Mutations in a nanobody designed against the restriction enzyme ScaI

The target is the type-2 restriction enzyme ScaI.

Target sequence: MKSPYHELPIEMWVTRTRELIDAHPLDPNEIYEVVLTVWDDIFNSKIGSKPFKIGQDLFPRPQIMAYFLHELIPLEFSSRYPGVWRREETADEKDLVYIPDPNYSIEIKTSSSAKRIFGNRSYTQEAENSKKSKSGYYLAINFQRFSSSQKPRIIGVRFGWIDHFDWIGQATATGQQARLDLASERYKLLNLPLQ

Starting nanobody, numbered sequentially along the chain: QVQLQESGGGLEQPGGSLRLSCATSGVIYGLHDMGWYRQAPGKQRELVATFFKDGGTNYADFVEGRFTISRDNAKNTVYLQMNGLRPEDTAVYYCHAVGRASRSSPRGYYWGQGTQVTVSS

Computed backbone of the complex, before any changes:
Amino acid sequence: MKSPYHELPIEMWVTRTRELIDAHPLDPNEIYEVVLTVWDDIFNSKIGSKPFKIGQDLFPRPQIMAYFLHELIPLEFSSRYPGVWRREETADEKDLVYIPDPNYSIEIKTSSSAKRIFGNRSYTQEAENSKKSKSGYYLAINFQRFSSSQKPRIIGVRFGWIDHFDWIGQATATGQQARLDLASERYKLLNLPLQ
Amino acid sequence: QVQLQESGGGLEQPGGSLRLSCATSGVIYGLHDMGWYRQAPGKQRELVATFFKDGGTNYADFVEGRFTISRDNAKNTVYLQMNGLRPEDTAVYYCHAVGRASRSSPRGYYWGQGTQVTVSS
Repeated sequence: MKSPYHELPIEMWVTRTRELIDAHPLDPNEIYEVVLTVWDDIFNSKIGSKPFKIGQDLFPRPQIMAYFLHELIPLEFSSRYPGVWRREETADEKDLVYIPDPNYSIEIKTSSSAKRIFGNRSYTQEAENSKKSKSGYYLAINFQRFSSSQKPRIIGVRFGWIDHFDWIGQATATGQQARLDLASERYKLLNLPLQ
Repeated sequence: QVQLQESGGGLEQPGGSLRLSCATSGVIYGLHDMGWYRQAPGKQRELVATFFKDGGTNYADFVEGRFTISRDNAKNTVYLQMNGLRPEDTAVYYCHAVGRASRSSPRGYYWGQGTQVTVSS
């Protein structure tokens, strides 16, 4: 499957990304609203019989907050659209699955970085053996951590299409992380709400 | 307002055929896809077939070539031709559409009331 940006000059990428978002079965304003709703739900959750609350009694590390976003966002959409959207059921699937056409499924990336997202080094490769393509729709979420804010907020929500070759592995031999090419991250992921 | 109305369900014998119809009232702007889902007693609703705006189709594995989805653009109607019916096809069949009720509306997910298909054992 060819990239939707194949043979397009970089100055046309923003326009193509808007076309891809418009073609998606989820409304981008709803995607933005769900991310904020899920974030609020984490802080409103009651843990145990006392109860304890995140942001009052517990101050989880960023990877725990990221885990909640990864789990709760697909669950929220599957609850809104049962039978049409579901969360992943196997390691071979994207995080949020569009049952009628998996090409519209969404990979969710979260980071406590101010404006970047990261992936596993394997994201740099075409899907060999491969049951899960690293090319497709991405939802990128940046959030504040408790060490930098007493009231952490979602600071960025971006949506768009990332190709597997947009991921760049780290230079060090021990690095297991990949980053997006800067132009790709800037022009293939657009801030929500769209303006 | 977008309203979906199914028809064509009923009782049939194993190996028989039924043709389901789904008429759309109102205008769907930015139509993404239309299709059929089914829900048997005690089971979750599951995809049967999808017809995409560009004419592409997708079928659930259990269809095994027995059902065909089609669209009549002139009547804005989607059909499901069901051949080789089996008792396990017994379910309520729902028409579904993804699109907008107006140019300014958010993308919506629309369902009909359903039509019963019963295949005698």

Every structure and binding effect described here is predicted by computation, not measured.

The predicted effect of the binder mutation R107N is a large reduction in target engagement relative to the starting sequence. In CDR3, R107 hydrogen bonds to the backbone of target D22 and H24 and rests against P25. With asparagine, the binder cannot be placed reliably, perhaps because the short, neutral side chain cannot make these bonds. The starting design remains the parent sequence.

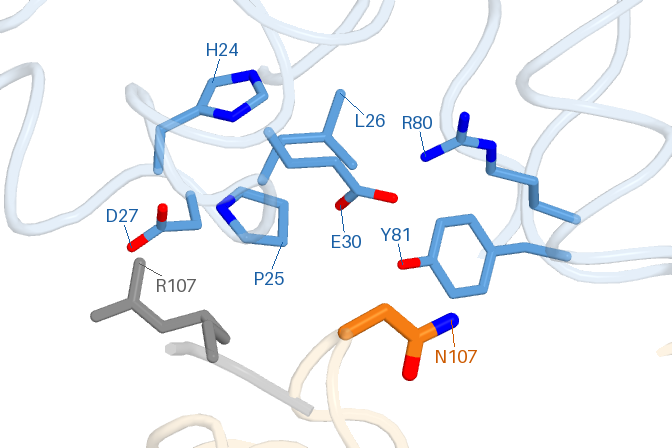
R107N overlaid on the parent pose near target H24, P25, L26 and D27, with the old side chain gray, the new one orange and target residues blue. Throughout, dashed lines are the polar contacts of just the one model drawn; the text counts only contacts that most of the models share.

Our model suggests that F52L+G56S+R107K enhances recognition of the target. Binder K107 keeps the backbone hydrogen bonds to target D22 and H24 and adds others to I21 and L26, as an ammonium group among carbonyl oxygens can. Binder R100 also gains a salt bridge with target D22. In CDR2, L52 meets target D101 as phenylalanine does, and position 56 makes no consistent contact. Lysine is a plausible contributor, but its effect is not isolated. This design becomes the parent sequence.

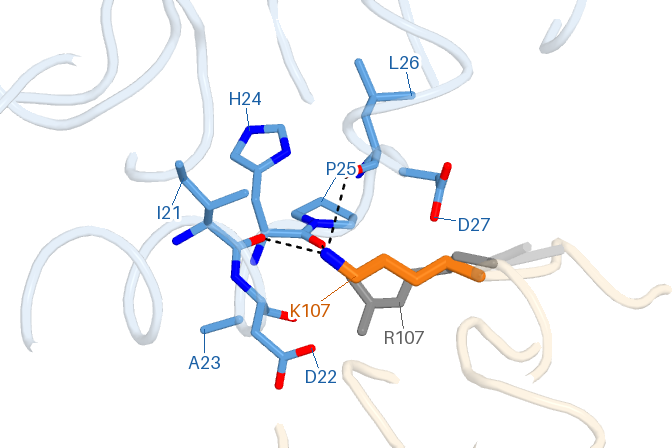
R107K beside target residues I21 to D27.

If D33S+L52D is engineered into this binder, it is expected to be a far looser partner. No reliable complex emerges, so any explanation rests on the parent. There, binder D33 hydrogen bonds to target Y98, which serine may not reach, and binder L52 lies against target D101, which could repel an aspartate. Neither mutation is kept.

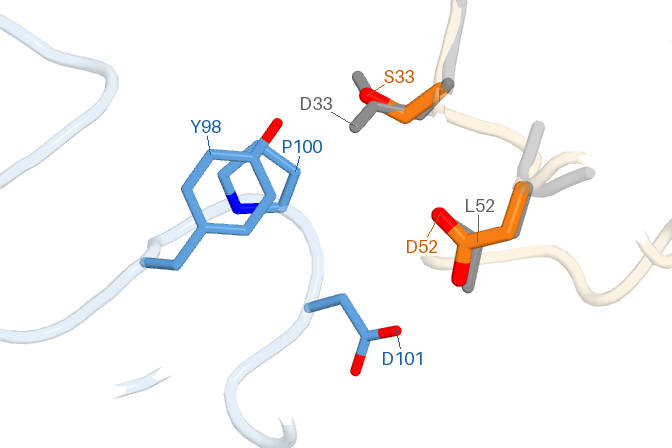
D33S+L52D overlaid on the parent pose near target Y98, P100 and D101.

For the H32Y variant, the predicted strength of binding shrinks sharply. In CDR1, H32 nestles against target P25, Y98 and Y104, whereas tyrosine finds no lasting contact. Binder Y37, L52 and H96 pick up contacts, but R100 loses target D22 and binder P106 loses target D27. The larger ring seems to fit poorly in these surroundings, and H32 is retained.

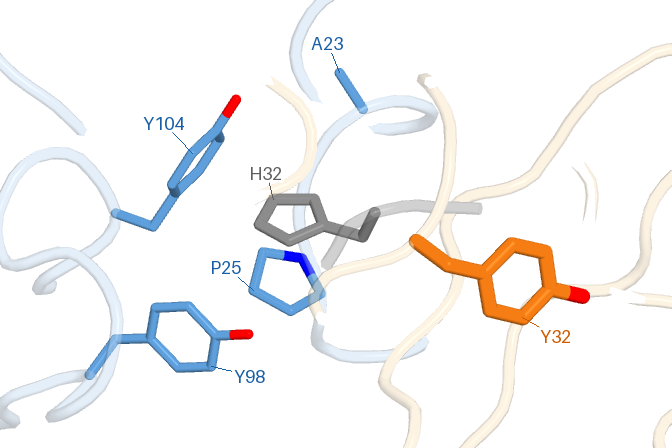
H32Y with target A23, P25, Y98 and Y104.

The computed outcome of V98M is a loss of binding. Both side chains at this CDR3 position touch target P25, but framework Y37 shifts from target V84 to G83, and binder P106 leaves target D27. The longer methionine may nudge the binder out of place. The parent sequence is unchanged.

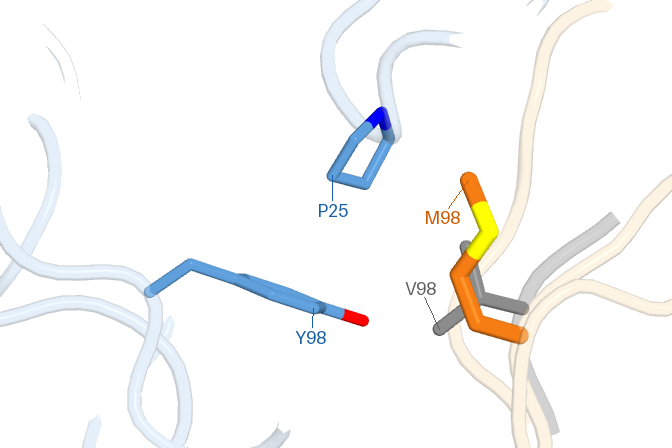
V98M with target P25 and Y98.

When Y109W is applied, modelled binding weakens greatly. In CDR3, Y109 lies against target Y81 and V84 and hydrogen bonds to both W85 and the P25 backbone. Tryptophan touches target V84 and Y98 but makes neither bond, and binder K107 moves from target P25 to D27. The site appears ill suited to a bulkier ring without a hydroxyl, and the mutation is dropped.

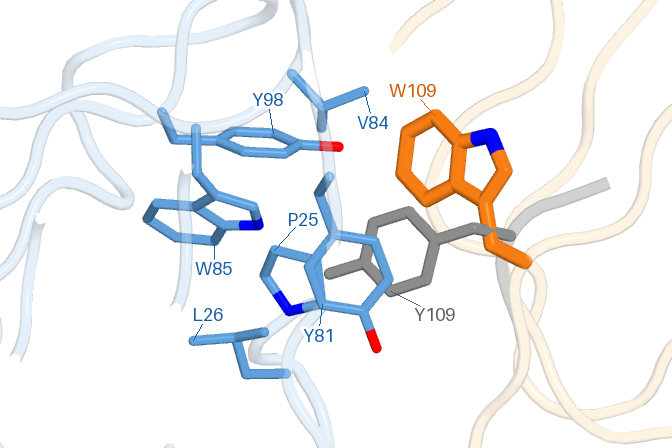
Y109W with target P25, Y81, V84, W85 and Y98.

The predicted effect of K107N+Y109D is greatly reduced engagement relative to the parent sequence, and no dependable binding arrangement is found. Two hydrogen-bonding CDR3 side chains are shortened at once, and aspartate would bring a charge into the largely nonpolar site around target Y81, V84 and W85. Either could contribute, and neither is carried forward.

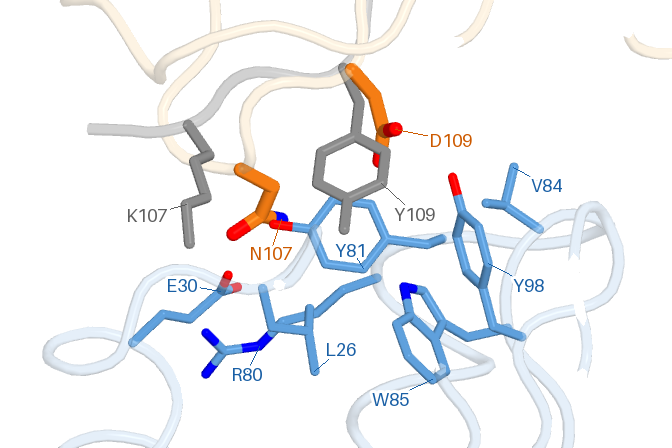
K107N+Y109D overlaid on the parent pose near target L26, Y81, V84 and W85.

Our model suggests that Y109F severely hinders recognition. Phenylalanine still occupies the site, touching target P25, L26, Y81 and V84, but cannot hydrogen bond to W85 or the P25 backbone. Binder P106 and K107 also change their contacts. Because only the hydroxyl is removed, its bonds appear to supply something that ring packing cannot. Y109 stays.

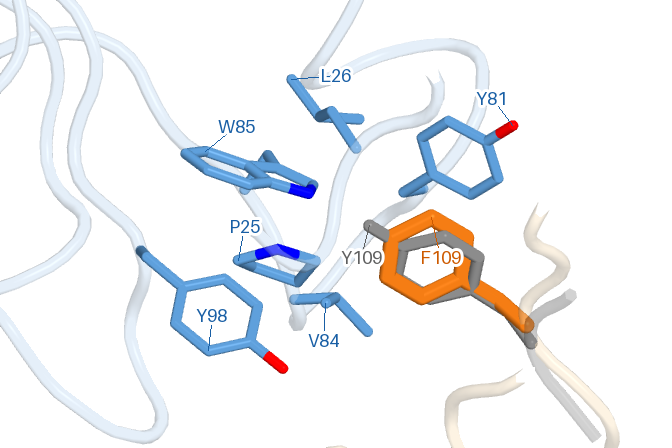
Y109F with target P25, L26, Y81, V84 and W85.

With V98I+P106R engineered in, the binder is expected to be a tighter partner. Binder I98 keeps target P25 and, with one more carbon, also reaches target Y98. Where proline touches only target D27, R106 adds N29 and a salt bridge with E33, complementing an acidic surface. Binder D33 and L52 gain packing, and the K107 backbone hydrogen bonds to target D27. The two contributions cannot be separated, and both mutations enter the parent sequence.

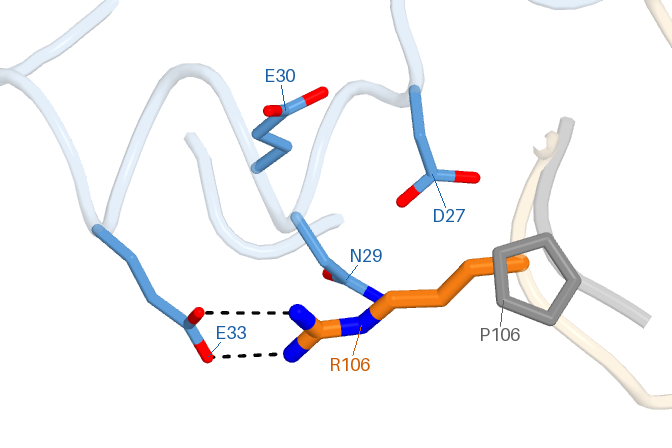
P106R with target D27, N29, E30 and E33.

For the H32F+L52V+Y109W variant, computed binding strength falls steeply. Binder F32 preserves the packing of histidine but lacks its hydrogen bond to the target A23 backbone, and binder V52 only grazes target P100. Binder W109 again forfeits the hydrogen bonds of tyrosine. Y109W is harmful alone and could account for the result, although the other mutations may add to it. The design is set aside.

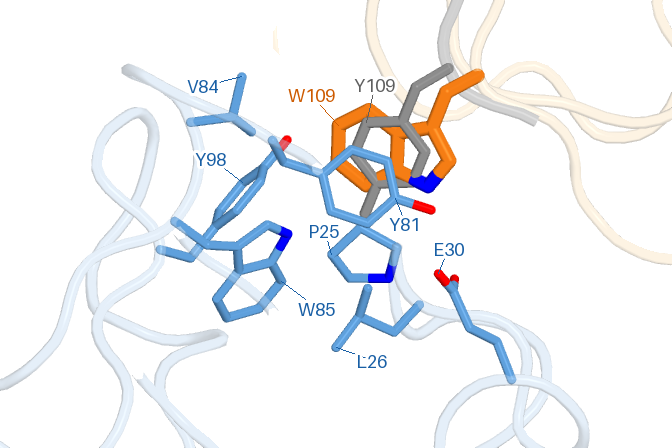
Y109W with target P25, L26, Y81, V84, W85 and Y98.

The predicted outcome of I98L+R100L is a large loss of binding. In CDR3, R100 forms salt bridges with target D22 and D27, while L100 holds no stable contact. Binder L98 keeps target P25 but not target Y98, against which binder H32 and D33 also stop packing. Lost charge pairing and looser packing may both matter, and the parent sequence stands.

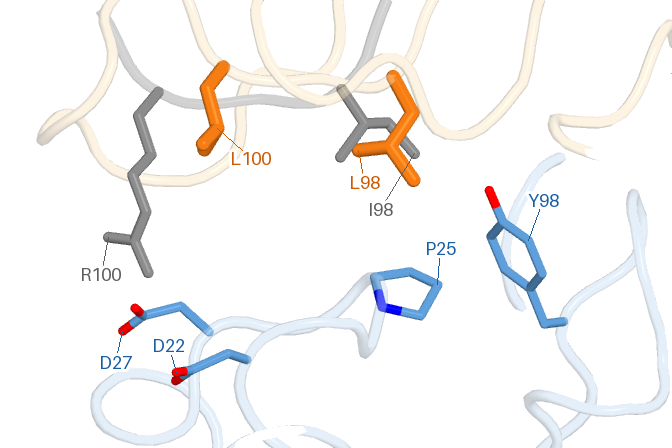
I98L+R100L with target D22, P25, D27 and Y98.

When L52V+R106M is applied, binding is expected to persist about unchanged. The smaller V52 only brushes target P100 and D101. Binder M106 gives up the salt bridge with target E33 but lies along D27, N29 and E30. This suggests that the bridge is dispensable when a long side chain covers that surface, though the mutations could offset each other. Neither is adopted.

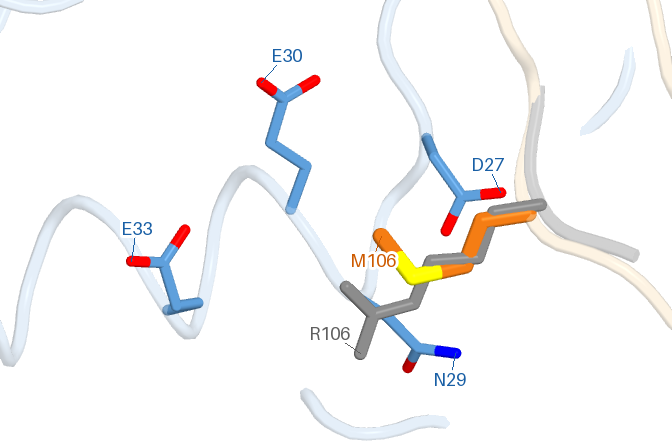
R106M with target D27, N29, E30 and E33.

The modelled effect of N58V+H96W+R106Y is a large drop in engagement. In CDR2, V58 cannot repeat the hydrogen bond from N58 to the target P100 backbone, and binder Y106 loses the bridge to target E33. Binder H96 skims target V84, whereas the bulky W96 meets target P100, and framework Y37 loses its hold on target V84. No single cause can be assigned, and the design is not kept.

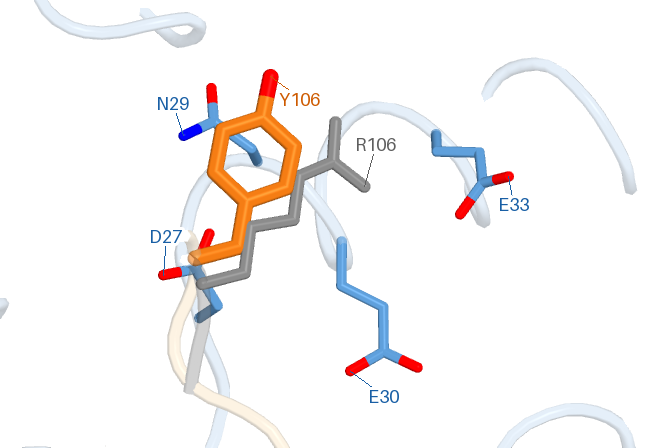
R106Y with target D27, N29, E30 and E33.

Our model suggests that H32Y+K53L strongly hinders recognition. In the parent, binder H32 hydrogen bonds to the target A23 backbone and sits against P25, Y98 and Y104, while K53 of CDR2 also touches target A23. Neither replacement stays in contact. The result resembles that of H32Y alone, leaving the cost of K53L unknown. Both are discarded.

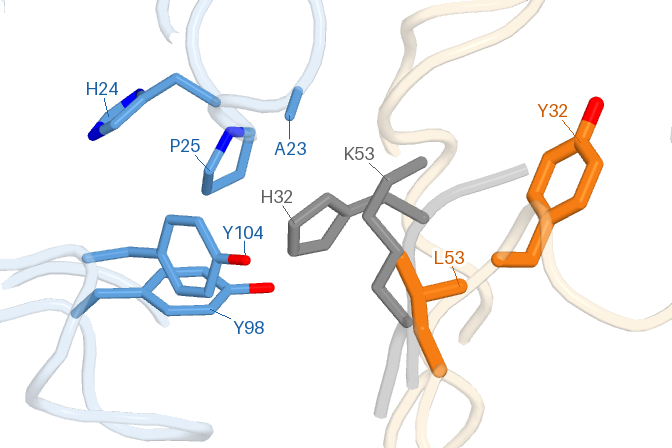
H32Y+K53L with target A23, P25, Y98 and Y104.

If R100W+R106K is introduced, the binder is predicted to be a much looser partner. Binder W100 exchanges the salt bridges with target D22 and D27 for a glancing contact with D22. Binder K106 remains positive but reaches only target D27, losing N29 and E33. As with R100L, removing arginine from beside these acidic residues is a likely but unisolated cause. Both arginines remain.

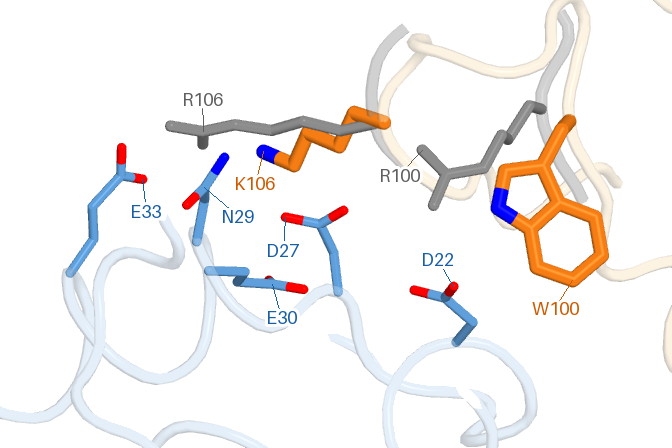
R100W+R106K with target D22, D27, N29 and E33.

For the L52V+Y109S variant, predicted binding strength shrinks. Binder S109 touches only target Y81, losing the hydrogen bonds and most of the packing of tyrosine, and binder V52 keeps target P100 but not D101. The contacts do not explain why this loss is milder than that from Y109F in an earlier parent. The mutations are not retained.

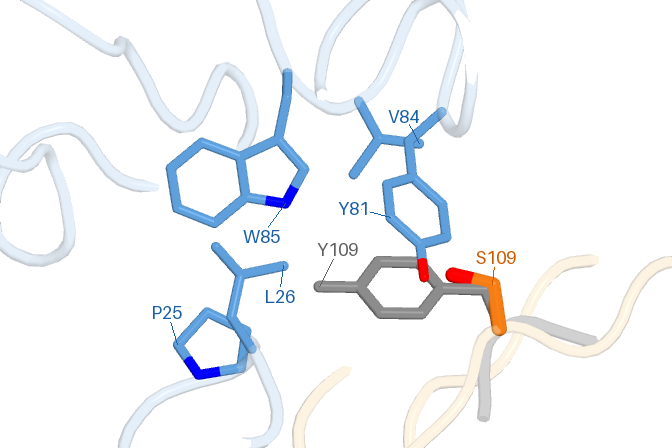
Y109S with target P25, L26, Y81, V84 and W85.

The computed outcome of N58K is a gain in binding. The contacts do not account for it: lysine gives up the hydrogen bond to the target P100 backbone and scarcely meets that residue, while framework L47 loses target I99. Longer-range attraction to acidic target residues such as D101 is one possibility. N58K joins the parent sequence.

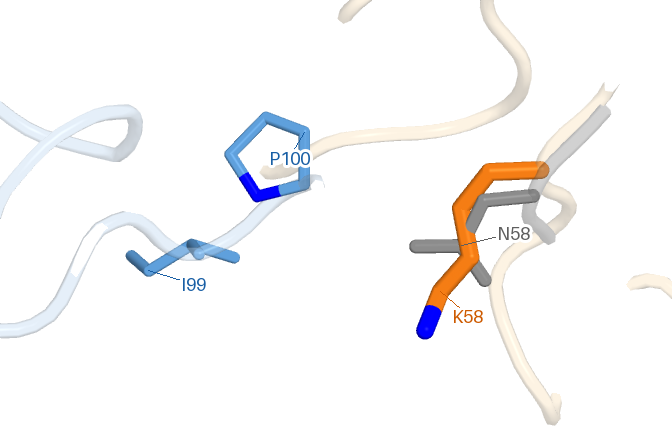
N58K with target I99 and P100.

When H32Y+D33A is applied, modelled binding stays about the same. Here binder Y32 hydrogen bonds to the target D22 backbone and lies against A23, H24 and P25, while binder A33 loses the hydrogen bond to target Y98. A smaller neighbour may give tyrosine room to settle, although the parent also differs from those of the earlier H32Y designs. The pair is not carried forward.

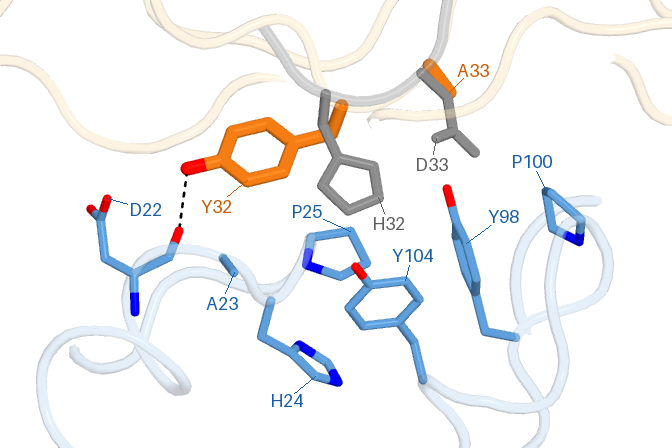
H32Y+D33A with target D22, A23, H24, P25 and Y98.

The best design carries F52L+G56S+N58K+V98I+P106R+R107K. Its interface is modelled with confidence, and it is predicted to bind far better than the starting nanobody.

Final sequence: QVQLQESGGGLEQPGGSLRLSCATSGVIYGLHDMGWYRQAPGKQRELVATFLKDGSTKYADFVEGRFTISRDNAKNTVYLQMNGLRPEDTAVYYCHAIGRASRSSRKGYYWGQGTQVTVSS

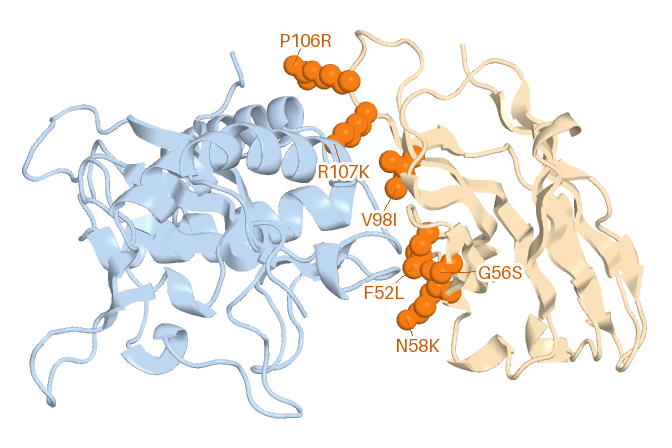
The final complex, with the target pale blue, the binder pale orange and side chains that differ from the start as orange spheres.

The predictions favor a binder whose CDR3 grips the target from I21 to D27 and reaches the nonpolar site at Y81, V84 and W85. Binder position 109 calls for tyrosine, which supplies both a ring for that site and a hydroxyl for target W85 and the P25 backbone. At binder 107, a long, positive hydrogen-bond donor suits the target backbone, with lysine in the best design. Arginine at binder 100 pairs with target D22, and a long, flexible side chain at binder 106, arginine or possibly methionine, covers target D27 and N29. Around this core, the favored binder has H32 with D33, a compact branched residue such as isoleucine at 98, an aliphatic residue at 52 and lysine at 58, while framework Y37 and W111 rest on target V84.

The predictions disfavor every tested replacement of binder Y109, asparagine at 107, methionine at 98 and tyrosine at 32 while D33 is present. On the weaker evidence of combined mutations, they also argue against hydrophobic replacements of binder R100 and against an acidic residue at 52, facing target D101.